# Side-chain chemistry at a nanobody interface with a heme-binding protein

The target is a bacterial heme-binding protein.

Target sequence: MYERLATITDAFAQELLDATVTRAEARGQRSAICIVDAAGELKAFRRMDGAAKLAVQISQDKAYTAVAFGMPTHAWHDFIKDDPPLRDGIVHTARLVVFGGGYPLAVGGEIIGAIGVSGGHYTDDMAVAEAAVELITDRTSALA

Starting nanobody, numbered sequentially along its chain: EVQLVESGGGLVQAGGSLRLSCVASGIDIKPSFLAWYRQPPGNERDWVATIGTSSTSYADSVKGRFTVSRDNAKNTLYLQMNSLEPEDTATYYCWDLYGNIWGQGTLVTVSS

Predicted starting complex, target first:
């Protein structure tokens, strides 16, 4: 038996990437920006000049975490903060990021991929990444 | 059980105002991306407004007239609708992007 998985196209991933870069530039942030497909595989990536080396991996892990759990990476802290075994243990899970900057990308309730942004404080990464979420939300309305 | 419940709809004359509420239960809206959609009679559902943790955005048809806001402590999303026109007549739905949850809708009728 099998499941079908709707996933982001390369053309739309590039549109989201461009919108996210534009917001990063407007905010004076040098970011690494990663888009993964619905399976969590790398679909598109941009390292802006001046983005920190560690931001490359963190942006990818944020995108992966978001698609893998179906929730934004900033949701993790409230989920785990009052559960010491989980809080203390889960951060050792490879690729898991429990702070902001990763967002699922969804159309009509289906997650088709995710975006991850790193390069500043995680609250700034969130503001930059939300450019992509805004665009997909607006584009979904146009398609309905 | 996870639910979104809209309220505040009704009949209003053109030029009037309404404030819609959407109360969530069973989920925490604080980390989420929330939106208002509307479905005019006999038509497809249209996006109205979105509110994230750091951003808001609006459809061109409602910019300057509608304001989306949220009260995380009350787990509630709001839509303030001003300068209403007959073309704003629709059933309004709130939506939680990441929970993929829709409310049952609240009807807004704007008479000329």
């Amino acid at each position: 038996m099998y499941e079908r998985l709707a996933t982001i196209t390369d053309a739309f991933a590039q549109e989201l990437l461009d919108a996210t870069v534009t917001r990063a530039e407007a905010r004076g942030q040098r970011s690494a920006i990663c888009i993964v497909d619905a399976a969590g595989e790398l679909k598109a990536f941009r390292r802006m000049d001046g983005a920190a080396k560690l931001a490359v991996q963190i942006s990818q892990d944020k995108a992966y975490t978001a698609v893998a759990f179906g929730m934004p990476t900033h949701a993790w802290h409230d989920f785990i903060k009052d559960d010491p075994p989980l809080r203390d243990g889960i951060v050792h899970t490879a690729r898991l990021v429990v702070f902001g900057g990763g967002y699922p990308l969804a159309v009509g309730g289906e997650i088709i991929g995710a975006i991850g942004v790193s390069g500043g404080h995680y609250t700034d990464d969130m503001a930059v990444a939300e450019a992509a979420v805004e665009l997909i939300t607006d584009r979904t309305s146009a398609l309905a | 059980e996870v639910q979104l419940v809209e309220s505040g709809g009704g009949l209003v004359q053109a030029g009037g105002s309404l404030r819609l509420s959407c109360v969530a239960s069973g989920i925490d809206i604080k980390p989420s991306f929330l939106a208002w959609y509307r479905q005019p009679p006999g038509n497809e559902r249209d996006w109205v407004a979105t509110i994230g943790t750091s951003s808001t955005s609006y459809a061109d048809s409602v910019k300057g007239r509608f304001t989306v806001s949220r009260d995380n402590a009350k787990n509630t999303l709001y839509l303030q609708m001003n300068s209403l026109e007959p073309e704003d007549t629709a059933t309004y739905y709130c939506w939680d992007l990441y929970g993929n949850i829709w409310g049952q809708g609240t009807l807004v009728t704007v008479s000329s």

The structures and binding effects described here, however reasonable they seem, are computed and have not been measured.

## The CDR loops, from target E130 to G109

The first step combines the binder edits S55→T and N100→H, and it underperforms its parent, the starting design, in silico. In the parent, CDR2 residue S55 hydrogen-bonds to target E130 and E134, while N100 in CDR3 rests against target G109. The variant cannot be placed reliably on the target. Extra bulk may disturb either site, but the two effects cannot be separated.

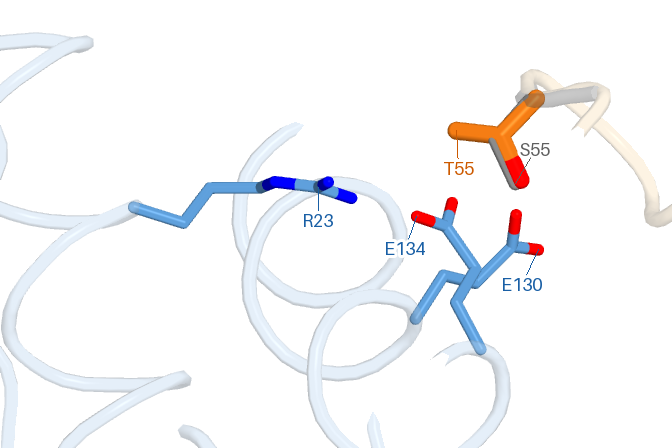
S55→T overlaid on the parent's pose near target R23, E130 and E134, with the old side chain gray, the new one orange and target residues blue. The close-ups each come from a single predicted structure, whose polar contacts are dashed; the text goes by what most predictions agree on, which may be fewer bonds.

F33→L, in CDR1, is predicted to be harmful. The parent's ring lies against target E130, V133 and E134, whereas the leucine variant has no dependable pose. Leucine is also hydrophobic, so the difficulty may lie in how well its shape covers this helix.

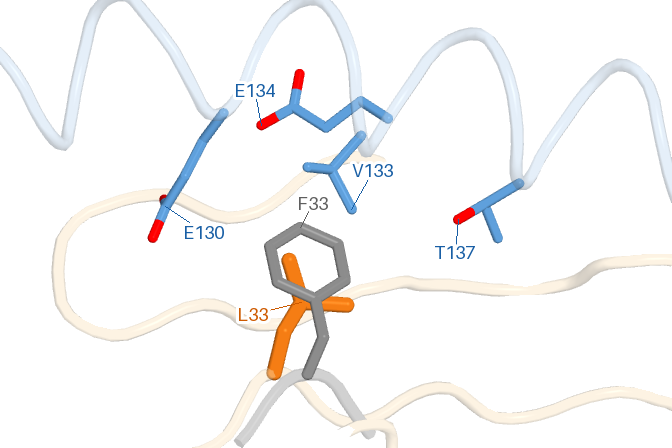
F33→L beside target E130, V133, E134 and T137.

With G52→R and Y98→I together, predicted affinity is lower. Binder G52 in CDR2 only grazes target E130, while Y98 in CDR3 contacts target P72 and P104 and hydrogen-bonds to the P104 backbone. No clear binding mode emerges for the variant. Arginine may be too large, and an isoleucine side chain cannot form hydrogen bonds.

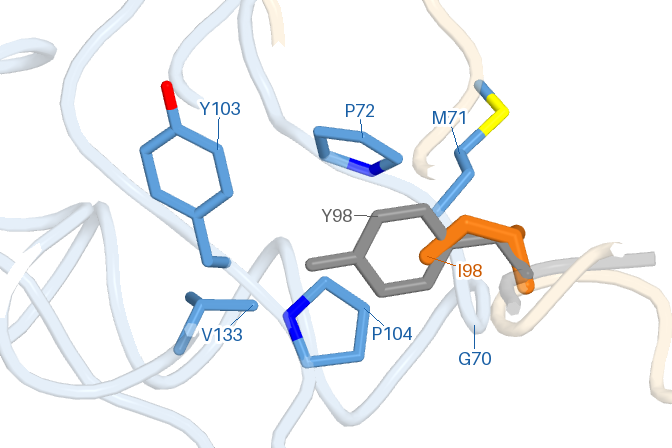
Y98→I overlaid on the parent's pose near target P72, Y103 and P104.

Pairing F33→L with Y98→F also underperforms in silico. The edits remove the ring facing target V133 and the hydroxyl near target P104, leaving the complex uncertain. Since F33→L is unfavorable alone, this step does not establish the hydroxyl's worth.

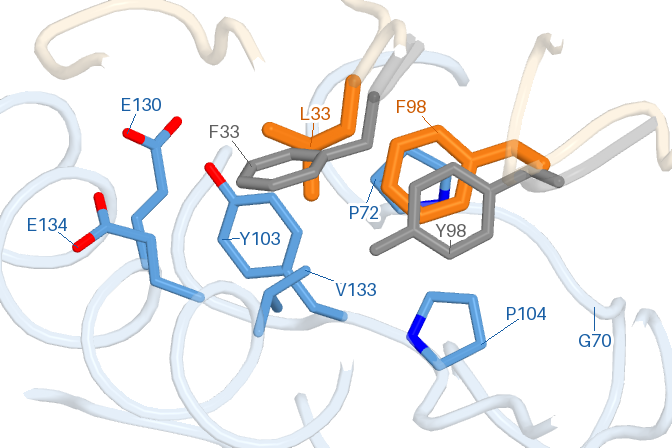
Y98→F and F33→L with target P72, P104, E130 and V133.

N100→T alone lowers predicted affinity. The parent's asparagine touches target G109, but the threonine variant has no trustworthy placement. A side chain that branches close to the backbone may fit this target loop less well.

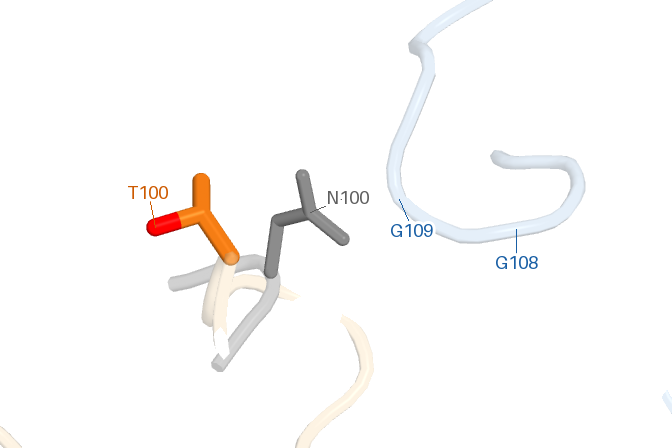
N100→T beside target G108 and G109.

## CDR1, the H74 helix and the surface around V133

P31→F, in CDR1, outperforms the parent in silico by a wide margin. Proline contacts target A75 and makes a backbone hydrogen bond to target H74. Phenylalanine gives up that bond but spreads across H74, A75 and D78, plausibly burying more of the helix. Elsewhere, binder T50 gains a hydrogen bond to target T137, binder W95 settles against the same residue, and binder T53 trades a hydrogen bond with target E130 for one with H74. This variant becomes the parent.

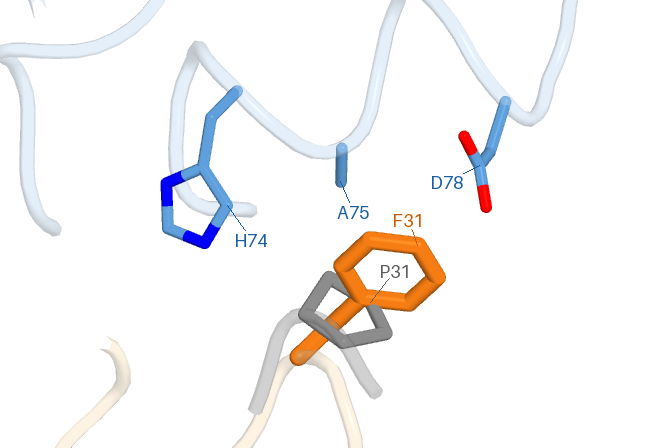
P31→F with target H74, A75 and D78.

The double edit F33→M and Y98→M is predicted to be very harmful. In this parent, F33 meets target Y103, E130 and V133, and Y98 lies on target P104 and A106 while bonding to the P104 backbone. The variant finds no convincing pose, perhaps because flexible methionines substitute poorly for rigid rings.

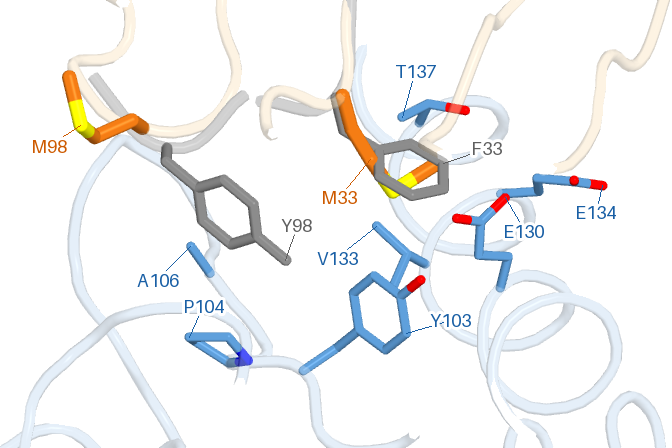
Y98→M and F33→M overlaid on the parent's pose near target Y103, P104, A106 and V133.

Predicted affinity is lower after L97→F in CDR3. Leucine only brushes target A106, V133, I136 and T137, and phenylalanine engages them more fully. However, binder F33 loses contact with target Y103, and binder W95 with target T140. The larger ring may gain its place at its neighbors' expense.

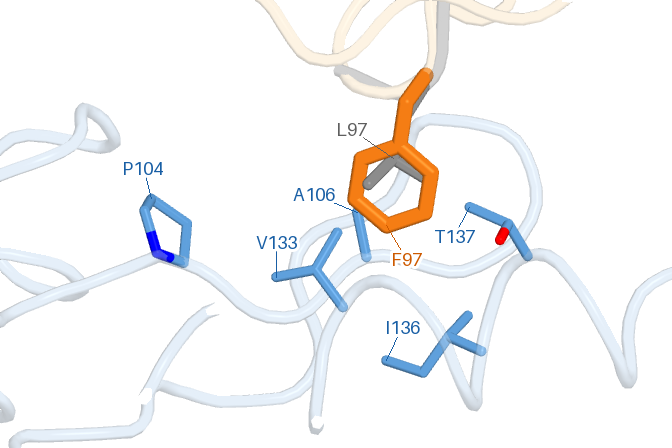
L97→F among target A106, V133, I136 and T137.

G52→I underperforms badly in silico. Glycine makes only marginal contact with target E130, yet replacing it leaves the binder without a reliable placement. CDR2 probably needs either the free space or the backbone freedom that glycine provides.

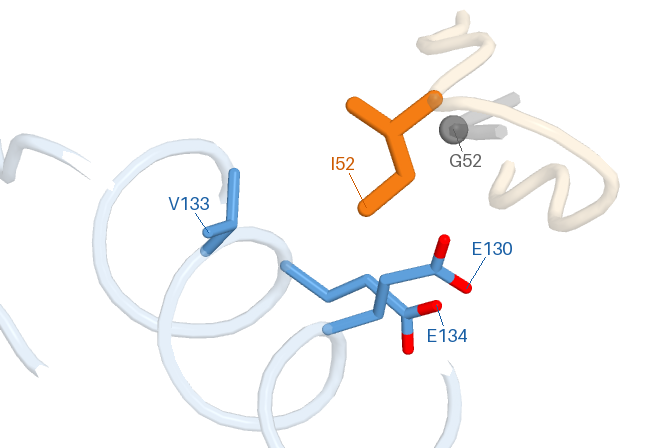
G52→I near target E130, V133 and E134.

Combining F33→Y with S57→K in CDR2 gives much lower predicted affinity. The ring at binder position 33 keeps target V133 but exchanges Y103 and E130 for T137. Lysine forms a salt bridge with target D138, where serine had scarcely reached E134, and binder T53 gains hydrogen bonds to target Y103 and E130. Binder Y37 and T50, however, lose their hydrogen bonds to target T137, which may outweigh these gains.

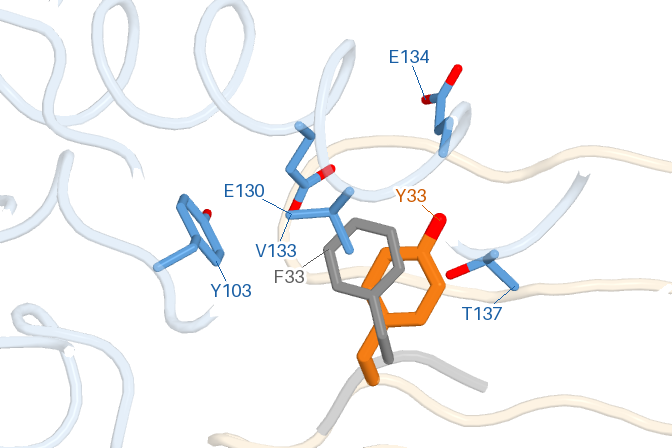
F33→Y with target Y103, E130, V133 and T137.

On its own, Y98→L is predicted to be strongly harmful. Tyrosine covers target P104 and A106 and bonds to the P104 backbone, while the leucine variant has no well-defined pose. Hydrophobic character alone appears insufficient here, although the roles of ring and hydroxyl remain unseparated.

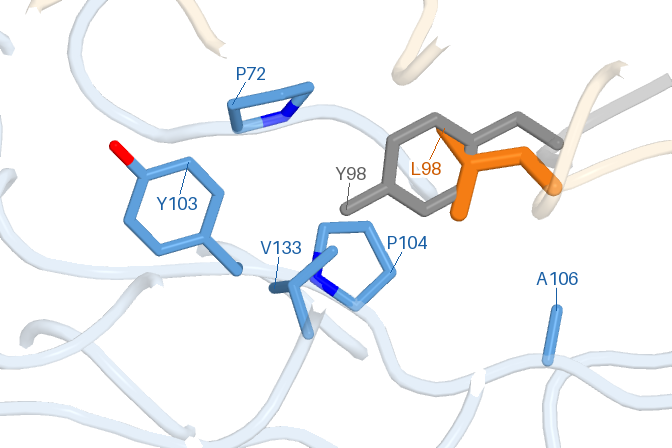
Y98→L near target P72, P104 and A106.

## CDR2 and its neighbors along the E130 helix

S54→A, in CDR2, is predicted to be helpful. Serine hydrogen-bonds to target E130 and to the backbone of target A127. Alanine loses these bonds, keeps its own backbone bond to E130, and nestles against M126 as well as A127, suggesting that a small nonpolar group suits this patch. Binder S57 also gains a hydrogen bond to target E134, and binder L97 closes onto target V133 and I136. The edit is carried forward.

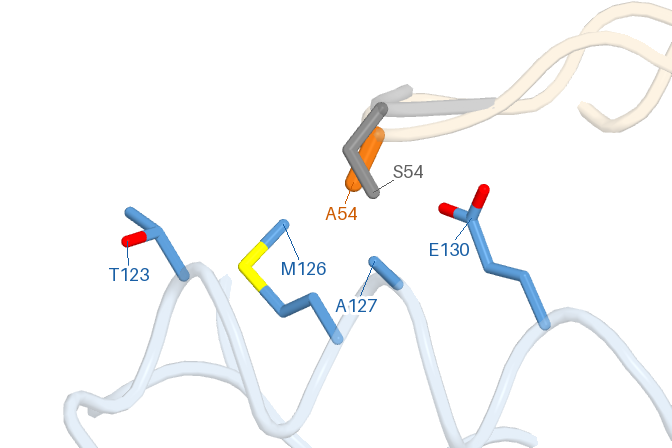
S54→A with target T123, M126, A127 and E130.

G52→N with A54→K greatly underperforms the new parent in silico. The edits enlarge two small binder residues that face target E130 and the M126–A127 patch, and the resulting complex is uncertain. Lysine might seem suited to an acidic helix, but crowding at either position could override that attraction.

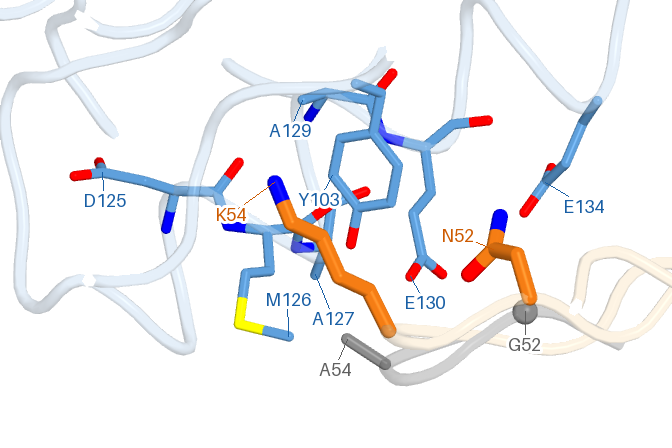
A54→K and G52→N overlaid on the parent's pose near target M126, A127 and E130.

L97→F, now on the parent carrying A54, again lowers predicted affinity. Leucine already contacts target A106, V133 and I136, and phenylalanine reaches no new partner. Meanwhile, binder T50 loses its hydrogen bond to target T137, consistent with added bulk disturbing nearby contacts.

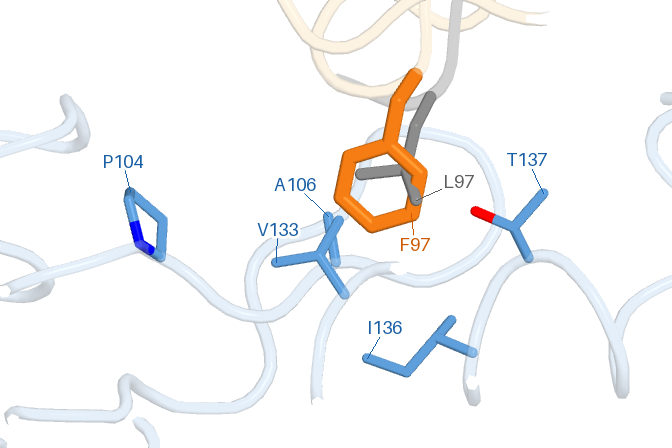
L97→F beside target P104, A106, V133 and I136.

Together, F31→V and T53→R are predicted to be highly harmful. Valine touches target H74 and A75 and restores the backbone bond to H74, but does not reach D78. Arginine keeps threonine's contacts with target H74, M126 and E130, except for the hydrogen bond to H74. Binder Y98 and N100 gain contacts with target P72 and G109, respectively, while binder T50 and S57 lose hydrogen bonds to target T137 and E134, and binder W95 leaves T137. The binder may be shifting along the helix, through either edit.

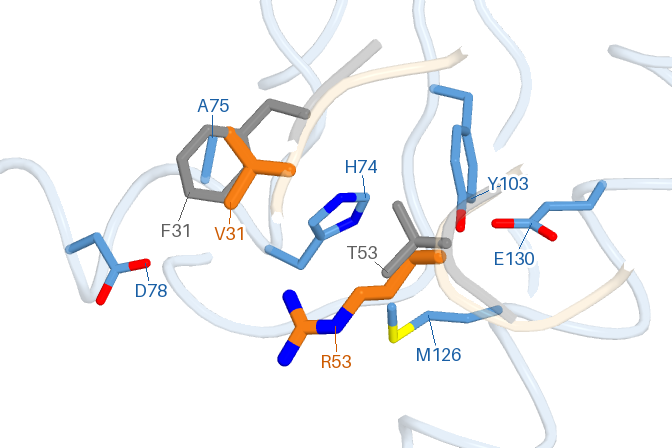
T53→R and F31→V with target H74, A75, D78, M126 and E130.

Predicted affinity is far lower with F33→E and Y98→Q. The parent's rings cover the target helix from E130 to T137 and the strand at P104 and A106, and the variant cannot be positioned with confidence. Both edits remove nonpolar surface, and the new glutamate may also be repelled by target E130 and E134.

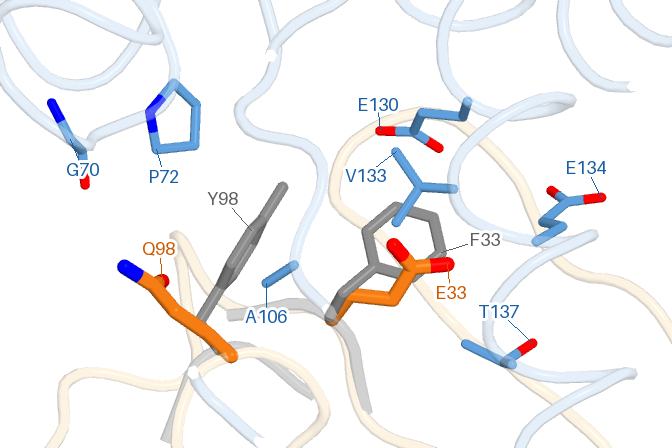
Y98→Q and F33→E overlaid on the parent's pose near target A106, E130, V133 and E134.

The step combining T53→S and G99→R outperforms the parent in silico. Serine retains the hydrogen bond to target H74 and the backbone bond to target E130, while losing contact with M126. Binder position 99, in CDR3, has no persistent target partner before or after. The contacts do not explain the gain, and both edits pass into the parent.

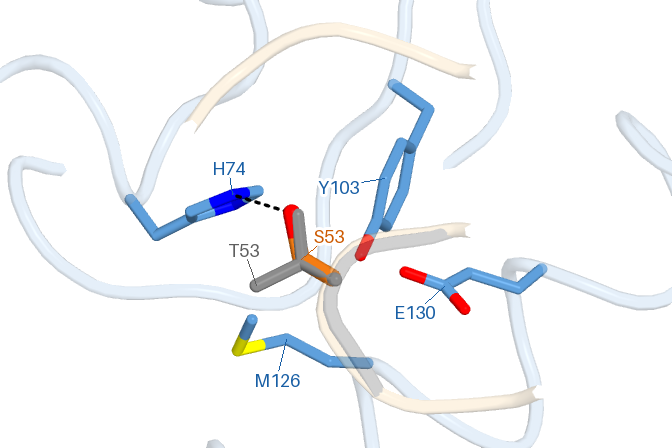
T53→S with target H74, Y103, M126 and E130.

F33→I together with T50→Y raises predicted affinity, and both edits are kept. In CDR2, T50 engages only target T137. Tyrosine extends across target E130, V133, E134 and T137, hydrogen-bonding to E130 instead of T137. Isoleucine keeps V133, gains target Y103 and relinquishes E130 and E134, so the new ring may take over surface that F33 had covered. Neither edit is tested alone.

Elsewhere, binder framework residue W47 gains a hydrogen bond to target T137. Against this, binder S55 loses its bond to target E134, binder L97 withdraws from target V133 and I136, and binder K30 approaches the like charge of target K81.

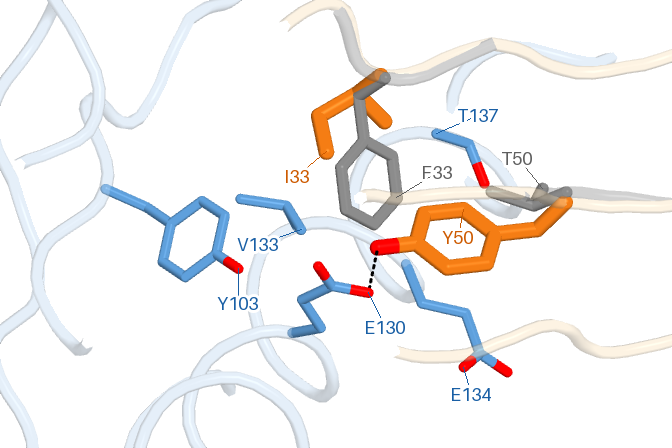
F33→I and T50→Y with target Y103, E130, V133, E134 and T137.

## The interface as a whole

The best design carries P31→F, F33→I, T50→Y, T53→S, S54→A and G99→R. It far outperforms the starting nanobody in silico, and its interface is modelled with confidence.

Final sequence: EVQLVESGGGLVQAGGSLRLSCVASGIDIKFSILAWYRQPPGNERDWVAYIGSASTSYADSVKGRFTVSRDNAKNTLYLQMNSLEPEDTATYYCWDLYRNIWGQGTLVTVSS

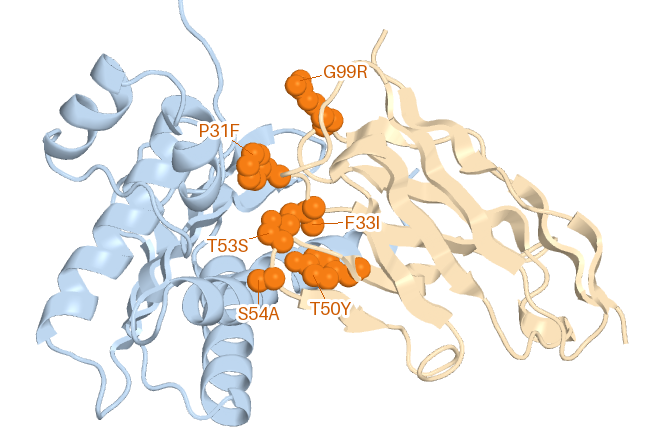
The final complex, with the target pale blue, the binder pale orange and the side chains that differ from the start as orange spheres.

The predictions favor aromatic side chains at three sites. Binder F31 covers target H74, A75 and D78, and gives the clearest gain from a single edit. Binder Y98 lies on target P104 and A106 and bonds to the strand's backbone. Binder Y50, accompanied by the hydrophobic I33, spans the target helix from E130 to T137.

Along that helix, the models prefer small CDR2 residues: glycine at 52, alanine at 54 against target M126 and A127, and serines at 53, 55 and 57 that hydrogen-bond to target H74, E130 and E134. Contacts with target T137, supplied by binder Y37, W47, Y50 and W95, also appear worth preserving, since several unfavorable variants lose interactions there.

The predictions argue against enlarging binder G52, placing phenylalanine at 97, replacing Y98 or N100, or shrinking F33 without a neighbor to cover the vacated surface. They also suggest that a new salt bridge or fuller local packing is a poor trade when it loosens the surrounding interface.